A nanobody against a Bacillaceae Nudix hydrolase domain-containing protein

The starting design was a nanobody that sat with its CDR3 against strands and loops of the target, a Nudix hydrolase domain-containing protein from Bacillaceae. Every structure and binding outcome here was computed, not measured.

Target sequence: MDVKRFLKGLGDRKPAIMGSEHFSKFAVFLPLLKMNNEYHLLFEVRSMQLRHQPGEICFPGGRMEPDDRTAKETAMRETSEELGIPITSLSEVYPLDYVIPGFGKRIIYPYVGLIEQGTEIRPNPQEVETVFTVPLSYLQSVEPECYKINFKIAPEKNFPLHLIPGGKNYNWQIKQMDEYFYYYKDYVIWGLTASILKHFLDLTAKSAKEQDRFTE

Starting nanobody: QVQLVETGGGLVQPGGSLRLSCTASGFTFGDYNLHWVRQAPGKGLEWLSSISSDADMTSYADSVKGRFTISRDNAKNTLYLQMNSLQPDDTAVYFCARLRYGIPPLAGKYWGQGTQVTVSS

Backbone model:
């Protein structure tokens, strides 16, 4: 190998997250709609008959398909399909920060945007049991409950423990993850959905403080 | 106090029909989604059907889809289950419930006492 030629070749390369070329790519959409003179955030309840996460609460969204040019297109397409609304009823669609959950090999591109007032929502019953909305003011006014999930390292059966200092007594770092819970009526929003929701609400709180400074 | 009271159970022959009713009190009926759940002898709870607060969305377990119809009358604070083409394995105690969403497995917040349905020749 010519080391100098290799090094010069790196100059034209854009860095990426290691392993991300194999990540599954998903997009979600946080739908805002105006109701009774205030904004609400819309959530889906997954069909009770689904194999994975039946009855759990999520935002509209799904896996990026080959024909999607961007994650924004995925978010809007999946929202249109799942809520039974025209894609043209979605406006003011902006990205939120990307999510790489836990140890999974996936990345989630969240978007937030508006559903046009007066749009009739007809959820797809194959995927969606029901939808519900929560006033944004309510979500901004509550603190979610927070619990810890501890992850324990369990090496595979033939892991070469004899090659590491301490062997079977090696002090693996305990990994800990926050799990947030939001409650509204009979709905419990937790897990990934709650973490995306909390981050969005934190962004709205930061923006409100900046707006208050300008109006003083 | 939240109360849910089921009526309309009984003995019916195979292929027959029954209509269950559930009368609710102690909460604003039209604000909440409602459900039917059953428990066959010696078995766990089985979710059957759900209806949204304004009745615009319904869902059914595969075991009852096409045979059972959930409905509600918010003016009468009453939930219904129309059961057609009943078979012996539909024999169970039937409950109406207010369930929590977002948490698997089924997590009942409020339950009725149940009504017995027996399908036998």
């Amino acid at each position: 190998m010519d080391v100098k030629r290799f090094l010069k070749g790196l100059g034209d390369r854009k860095p990426a997250i290691m392993g991300s070329e194999h990540f599954s790519k998903f997009a979600v959409f946080l739908p805002l709609l105006k109701m009774n003179n205030e904004y609400h955030l819309l959530f889906e309840v997954r069909s009770m008959q689904l194999r994975h996460q039946p009855g759990e609460i999520c935002f509209p969204g799904g896996r990026m398909e080959p024909d999607d040019r961007t994650a924004k297109e995925t978010a809007m397409r999946e929202t249109s399909e799942e809520l039974g609304i025209p894609i043209t009823s979605l406006s003011e669609v902006y990205p939120l920060d990307y999510v790489i959950p836990g140890f999974g090999k996936r990345i989630i591109y969240p978007y937030v945007g508006l559903i046009e007032q007066g749009t009739e929502i007809r959820p797809n019953p194959q995927e969606v049991e029901t939808v519900f909305t929560v006033p944004l003011s309510y979500l901004q006014s509550v603190e979610p409950e927070c619990y810890k999930i501890n992850f324990k390292i369990a090496p595979e059966k033939n892991f070469p423990l004899h090659l590491i200092p301490g062997g079977k007594n090696y002090n693996w770092q305990i990994k800990q993850m926050d799990e947030y819970f939001y409650y509204y009526k009979d709905y419990v929003i937790w897990g990934l959905t709650a973490s995306i929701l909390k981050h969005f609400l934190d962004l709205t709180a930061k923006s409100a403080k900046e707006q208050d400074r300008f109006t003083e | 106090q939240v109360q849910l009271v089921e009526t309309g159970g009984g003995l019916v022959q195979p292929g027959g029909s029954l209509r269950l009713s559930c009368t609710a009190s102690g909460f604003t009926f039209g604000d909440y989604n409602l459900h039917w759940v059953r428990q066959a002898p010696g078995k766990g709870l089985e979710w059957l059907s759900s209806i949204s607060s304004d009745a615009d969305m319904t869902s059914y377990a595969d075991s009852v889809k096409g045979r059972f119809t959930i409905s509600r009358d918010n003016a009468k604070n009453t939930l219904y289950l129309q059961m057609n083409s009943l078979q012996p394995d539909d024999t169970a105690v039937y409950f109406c419930a207010r369930l929590r969403y977002g948490i698997p497995p089924l997590a009942g917040k409020y339950w009725g006492q149940g009504t017995q349905v027996t399908v036998s020749s």

Numbering runs sequentially along each chain, without an antibody scheme. In CDR3, Tyr101 made backbone hydrogen bonds with target Asp186 and Val188, and Gly102 did so with target Gly55. Binder Arg98 and Lys109 formed salt bridges with target Asp186, while CDR2 met target Pro123, Glu129 and Thr130. Each step made swaps in the best nanobody so far, called the reference.

1. Y101L+A107V changed CDR3's Tyr101, which lay against target Val45, Glu129 and Tyr187, and Ala107, which had no steady contact. With these swaps introduced, binding was predicted to improve, and this became the reference. Leu101 kept the backbone bonds and target Tyr187, while Val107 stayed out of contact, so the aromatic ring seemed dispensable.

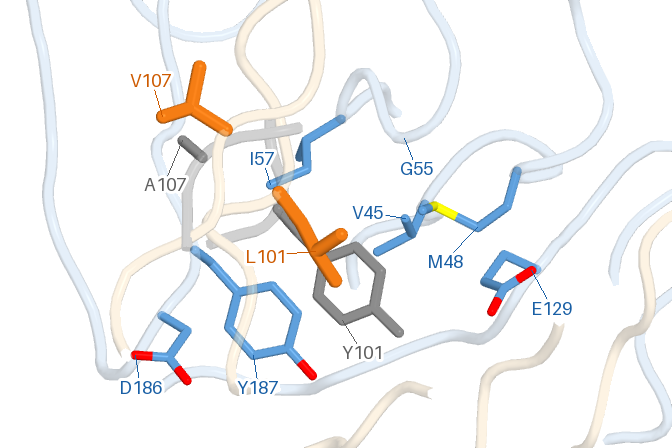
Y101L+A107V near target Val45, Glu129 and Tyr187, with old side chains gray, new ones orange and target residues blue. Only one of the repeated predictions is pictured each time, with dashes for its possible hydrogen bonds; only those that persist from model to model count as bonds in the text.

2. L101D put an acid in place of the leucine touching target Tyr187. Following this swap, predicted binding was greatly reduced. No reliable pose emerged, perhaps because a carboxylate was costly to bury so near target Asp186.

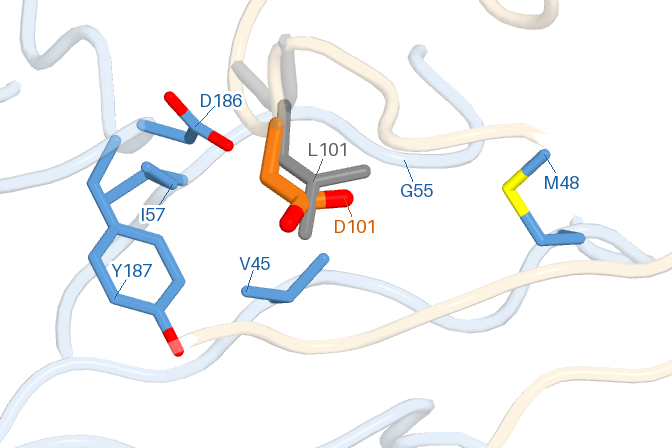
L101D near target Asp186 and Tyr187.

3. M57L+L99I changed CDR2's Met57, resting on target Pro123, Glu129 and Thr130, and CDR3's Leu99, grazing target Asp186. The prediction flagged the pair as probably much looser than the reference. Leu57 kept target Pro123 and Thr130 but lost Glu129, and Ile99 still grazed Asp186. These small changes hardly explained the drop.

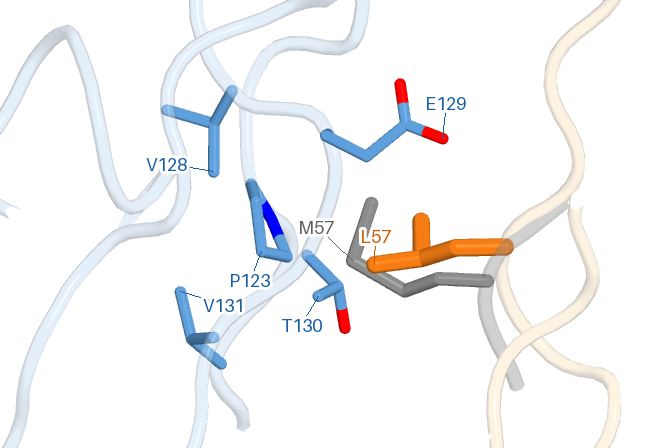
M57L near target Pro123, Glu129 and Thr130.

4. Y32H+S59M+L99R+G102N spanned all three CDRs. Tyr32 touched target Lys185 and Asp186, Ser59 hydrogen-bonded to target Glu129, Leu99 grazed target Asp186, and Gly102 bonded to target Gly55 and Trp190. The variant was predicted to lose much affinity. It could not be placed reliably, and no single swap could be blamed.

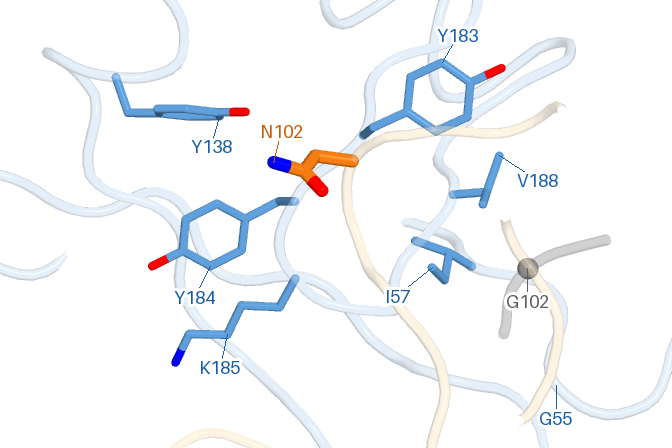
G102N laid onto the earlier pose, near target Gly55, Ile57 and Val188.

5. S53P+L99I+K109L changed the noncontacting Ser53 in CDR2, plus Leu99 and Lys109, which respectively brushed and salt-bridged target Asp186. With these introduced, binding was expected to improve, and all three were carried forward. Leu109 now rested against Asp186, Ile99 brushed it and Pro53 made no steady contact. The lysine's salt bridge was apparently not essential.

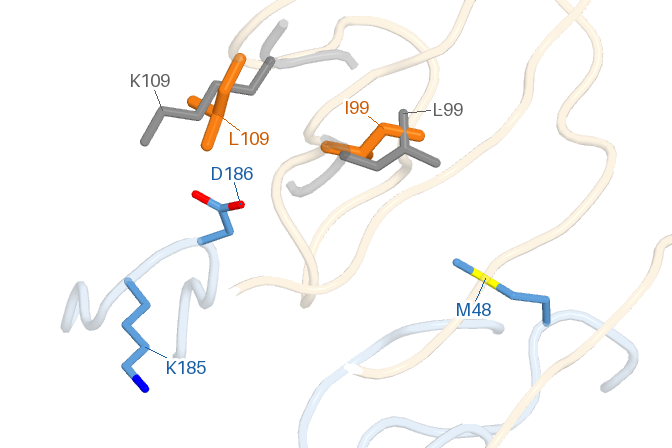
K109L+L99I near target Lys185 and Asp186.

6. M57F+I99L+L101Y+I103G changed Met57 on the target's Pro123 patch, Ile99 beside target Asp186, Leu101 on target Tyr187, and Ile103 on target Val188 and Trp190. Following these swaps, modelled binding was reduced. Phe57 touched target Pro123 and Val131, Tyr101 regained target Val45, and Gly103 made no steady contact. Lost nonpolar packing at 103 was one plausible cost.

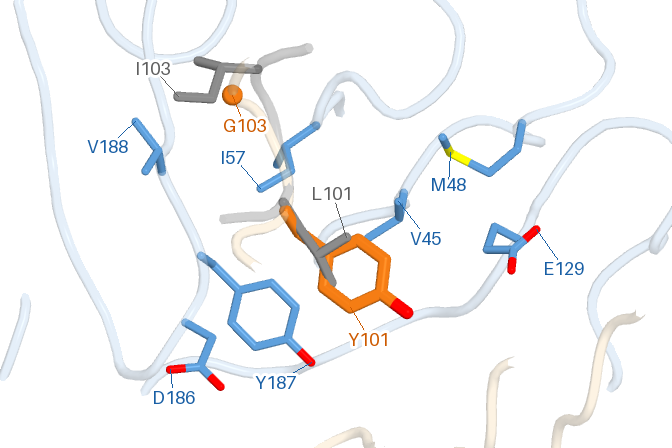
L101Y+I103G near target Val45, Tyr187 and Val188.

7. S50Y+R100G+L109R replaced CDR2's Ser50, just reaching target Glu129, and CDR3's Arg100 and Leu109, lying on target Val188 and Asp186 respectively. The calculation flagged this as probably far looser than the reference. There was no dependable pose, though crowding by tyrosine or a floppier CDR3 could have contributed.

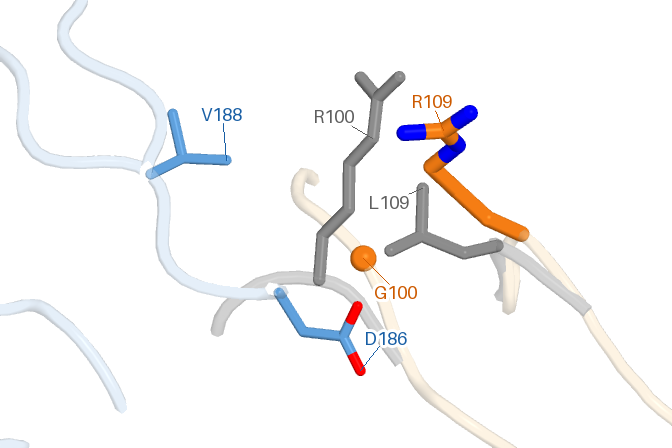
R100G+L109R laid onto the earlier pose, near target Asp186 and Val188.

8. I103V trimmed one carbon from the CDR3 side chain touching target Val188 and Trp190. The variant was predicted to gain affinity and became the reference. Val103 kept only the Val188 contact, so the contacts did not explain the gain.

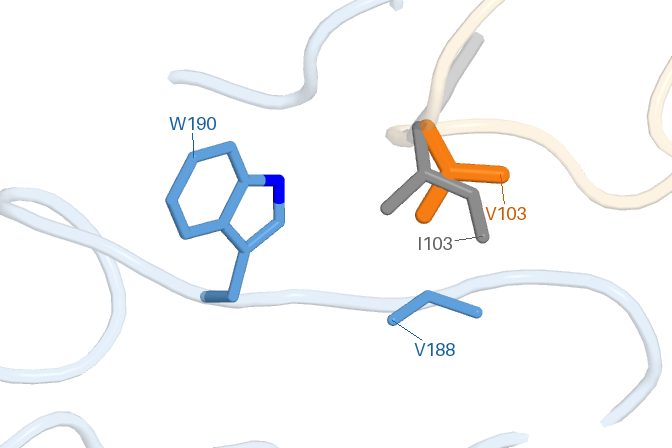
I103V near target Val188 and Trp190.

9. R98K+G102Q+L109T changed Arg98, salt-bridged to target Asp186, Leu109, resting on the same aspartate, and Gly102, bonded to target Gly55 and Trp190. With these introduced, binding was predicted to weaken sharply. No trustworthy pose remained, possibly because glutamine needed room that glycine had not.

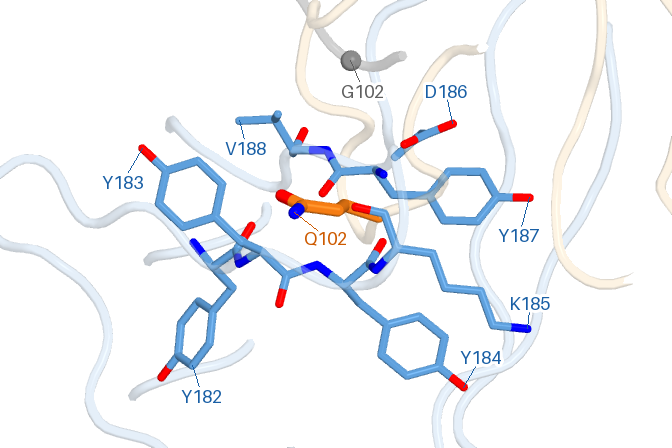
G102Q laid onto the earlier pose, near target Asp186, Tyr187 and Val188.

10. S50H+M57V changed Ser50, skimming target Glu129, and Met57, on target Pro123 and Thr130. Following these CDR2 swaps, computed binding was reduced. Both new residues touched Thr130, but Val57 missed Pro123, perhaps being too short.

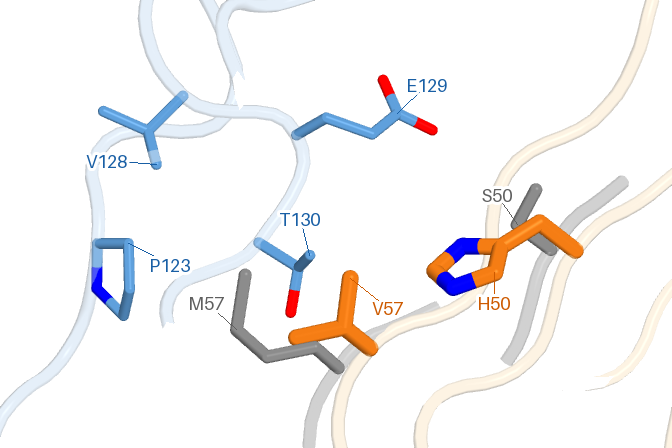
S50H+M57V near target Pro123, Glu129 and Thr130.

11. Y32M+P105N replaced CDR1's Tyr32, against target Lys185 and Asp186, and CDR3's Pro105, against target Met48. The prediction marked the pair as probably looser than the reference. Met32 kept only Lys185, and Asn105 had no steady partner. Either lost contact, or the loss of proline's stiffness, might have mattered.

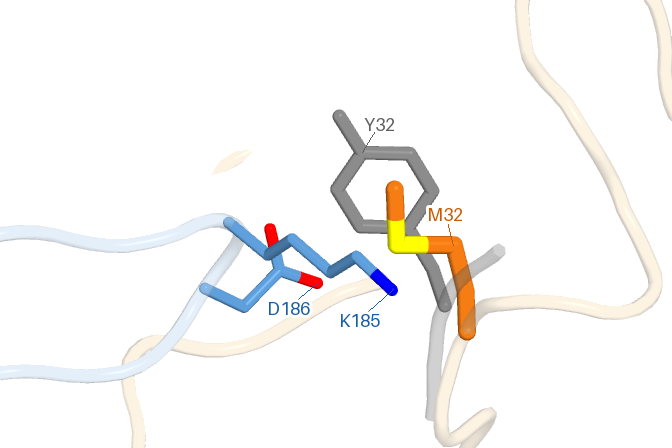
Y32M near target Lys185 and Asp186.

12. S52N+D56S+M57I+G108P changed Ser52, grazing target Thr130, Met57, on target Pro123 and Thr130, and the noncontacting Asp56 and Gly108. The variant was expected to gain affinity and became the reference. The new residues kept the same contacts, while binder Val103 now reached target Trp190. Proline may have steadied CDR3, but no swap was tested alone.

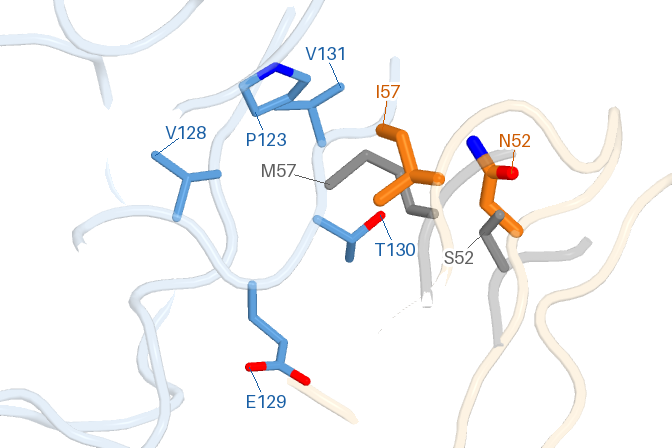
S52N+M57I near target Pro123 and Thr130.

13. Y32E+R100N+G102M changed Tyr32 on target Lys185 and Asp186, Arg100 on target Val188, and Gly102, bonded to target Gly55 and Trp190. With these introduced, modelled binding weakened greatly. The pose was uncertain, leaving an acid near Asp186 and bulk at 102 among the suspects.

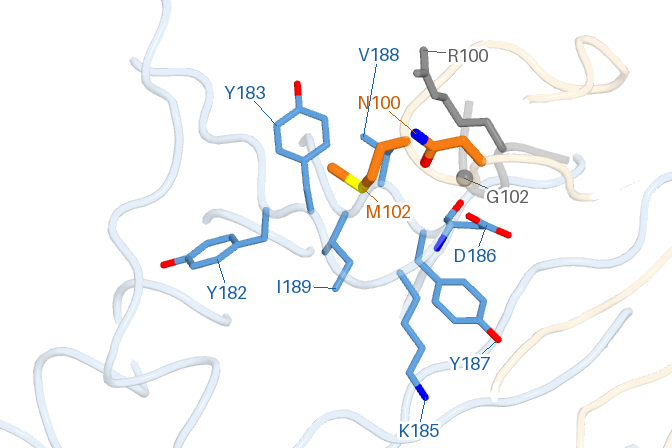
R100N+G102M laid onto the earlier pose, near target Asp186, Tyr187 and Val188.

14. D31Y+R100E replaced CDR1's Asp31, whose backbone bonded to target Lys185, and Arg100, on target Val188. Following these swaps, predicted binding was sharply reduced. No convincing pose emerged, and the new glutamate may have repelled target Asp186.

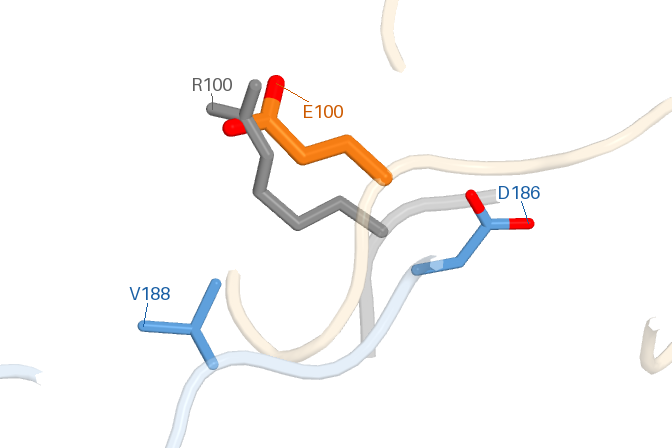
R100E laid onto the earlier pose, near target Asp186 and Val188.

15. G102F changed only the glycine whose backbone bonded to target Gly55 and Trp190. The calculation flagged it as probably far looser than the reference. As with every replacement of Gly102, the nanobody could not be placed reliably. Here one swap sufficed, suggesting that this close backbone approach needed glycine's small size or flexibility.

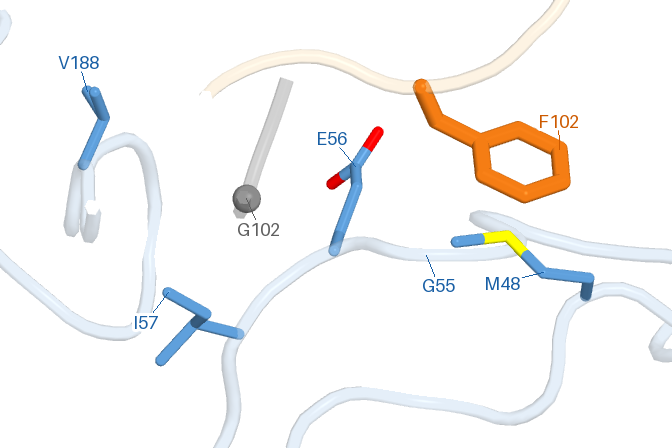
G102F laid onto the earlier pose, near target Gly55, Glu56 and Ile57.

16. R100E+L101F+V103A+L106S changed Arg100 on target Val188, Leu101 on target Tyr187, Val103 on target Val188 and Trp190, and Leu106 on target Met48. The variant was predicted to lose a great deal of affinity. Glu100 still met Val188, and Phe101 added target Val45, Met48 and Glu129. However, Ala103 only skimmed its partners, Ser106 lost contact, and binder Arg98 no longer packed against target Asp186. Thinner packing and the reversed charge may have outweighed the additions.

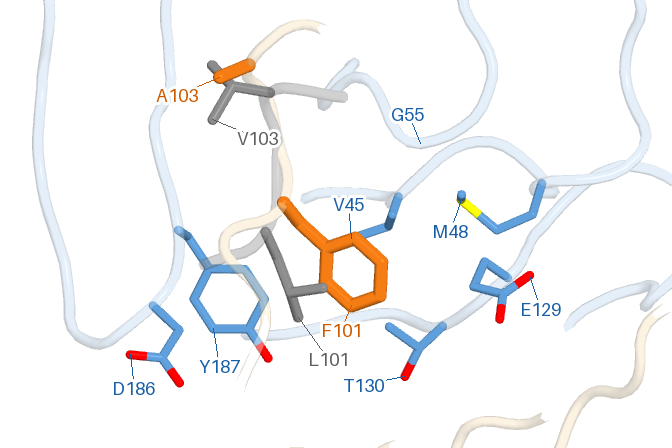
L101F+V103A near target Val45, Met48 and Tyr187.

17. L101Y+L109K restored two starting residues in place of leucines touching target Tyr187 and Asp186. With these introduced, binding was expected to weaken. Tyr101 added target Val45 and Met48, and Lys109 regained its salt bridge, so lost contacts were not the explanation. Stripping water from these polar groups may have cost more than they returned.

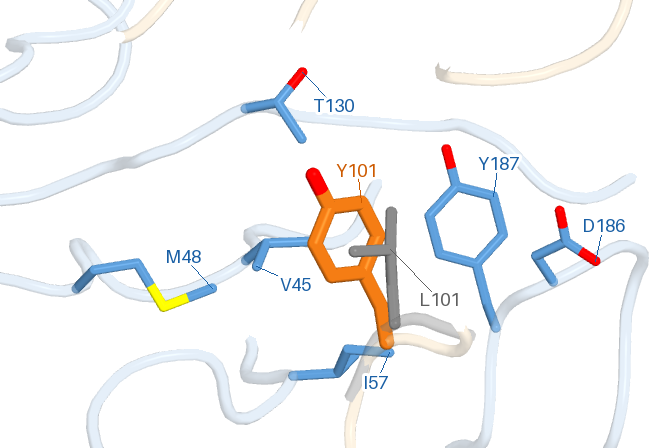
L101Y near target Val45, Met48 and Tyr187.

18. S59K+L101R+L109Y changed Ser59, hydrogen-bonded to target Glu129, and the same leucines on target Tyr187 and Asp186. Following these swaps, computed binding was greatly reduced. Lys59 gained a salt bridge to Glu129 and Arg101 kept the backbone bonds, but Tyr109 only brushed Asp186. Binder Ile57 lost target Pro123 and Thr130, and Val103 lost target Trp190, suggesting that the larger side chains disturbed the fit.

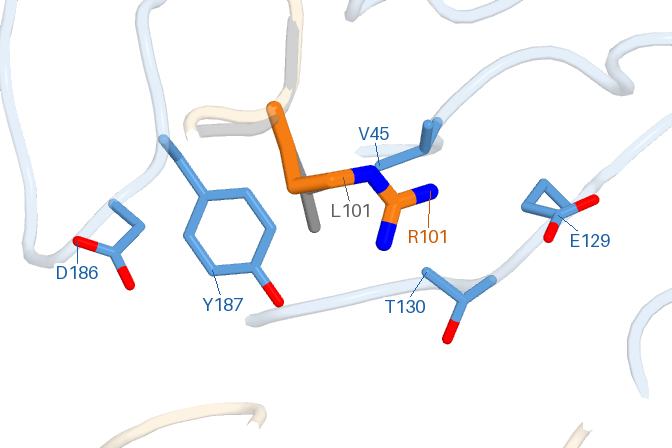
L101R near target Val45, Glu129 and Tyr187.

The best design was the reference from step 12, predicted to bind far better than the start, with a confidently modelled interface. It carried S52N+S53P+D56S+M57I+L99I+Y101L+I103V+A107V+G108P+K109L.

Final nanobody: QVQLVETGGGLVQPGGSLRLSCTASGFTFGDYNLHWVRQAPGKGLEWLSSINPDASITSYADSVKGRFTISRDNAKNTLYLQMNSLQPDDTAVYFCARIRLGVPPLVPLYWGQGTQVTVSS

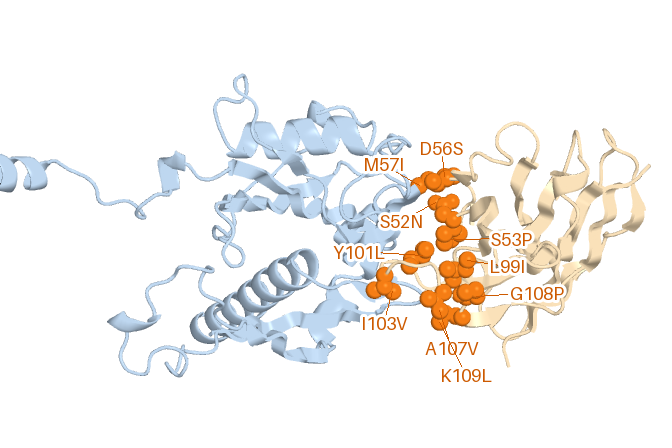
The whole final complex, with the target pale blue, the binder pale orange and side chains that differ from the start as orange spheres.

So what did this target want? The predictions favored a CDR3 whose backbone bonded to target Gly55, Asp186, Val188 and Trp190, with a medium-sized nonpolar leucine at 101, glycine at 102 and valine at 103. Around target Asp186 they favored binder Tyr32, Arg98 and Leu109, with Arg100 on target Val188 and Leu106 on target Met48. In CDR2 they favored Ile57 across target Pro123 and Thr130, and a small, hydrogen-bonding Ser59 beside target Glu129. Outside positions 101 to 103, these preferences rested on combined swaps and were less certain.

The predictions most clearly disfavored an acid at binder position 101 and a bulky side chain at 102, and every variant that replaced Arg100 also fared far worse. Extra aromatic contacts or another salt bridge did not guarantee better predicted binding.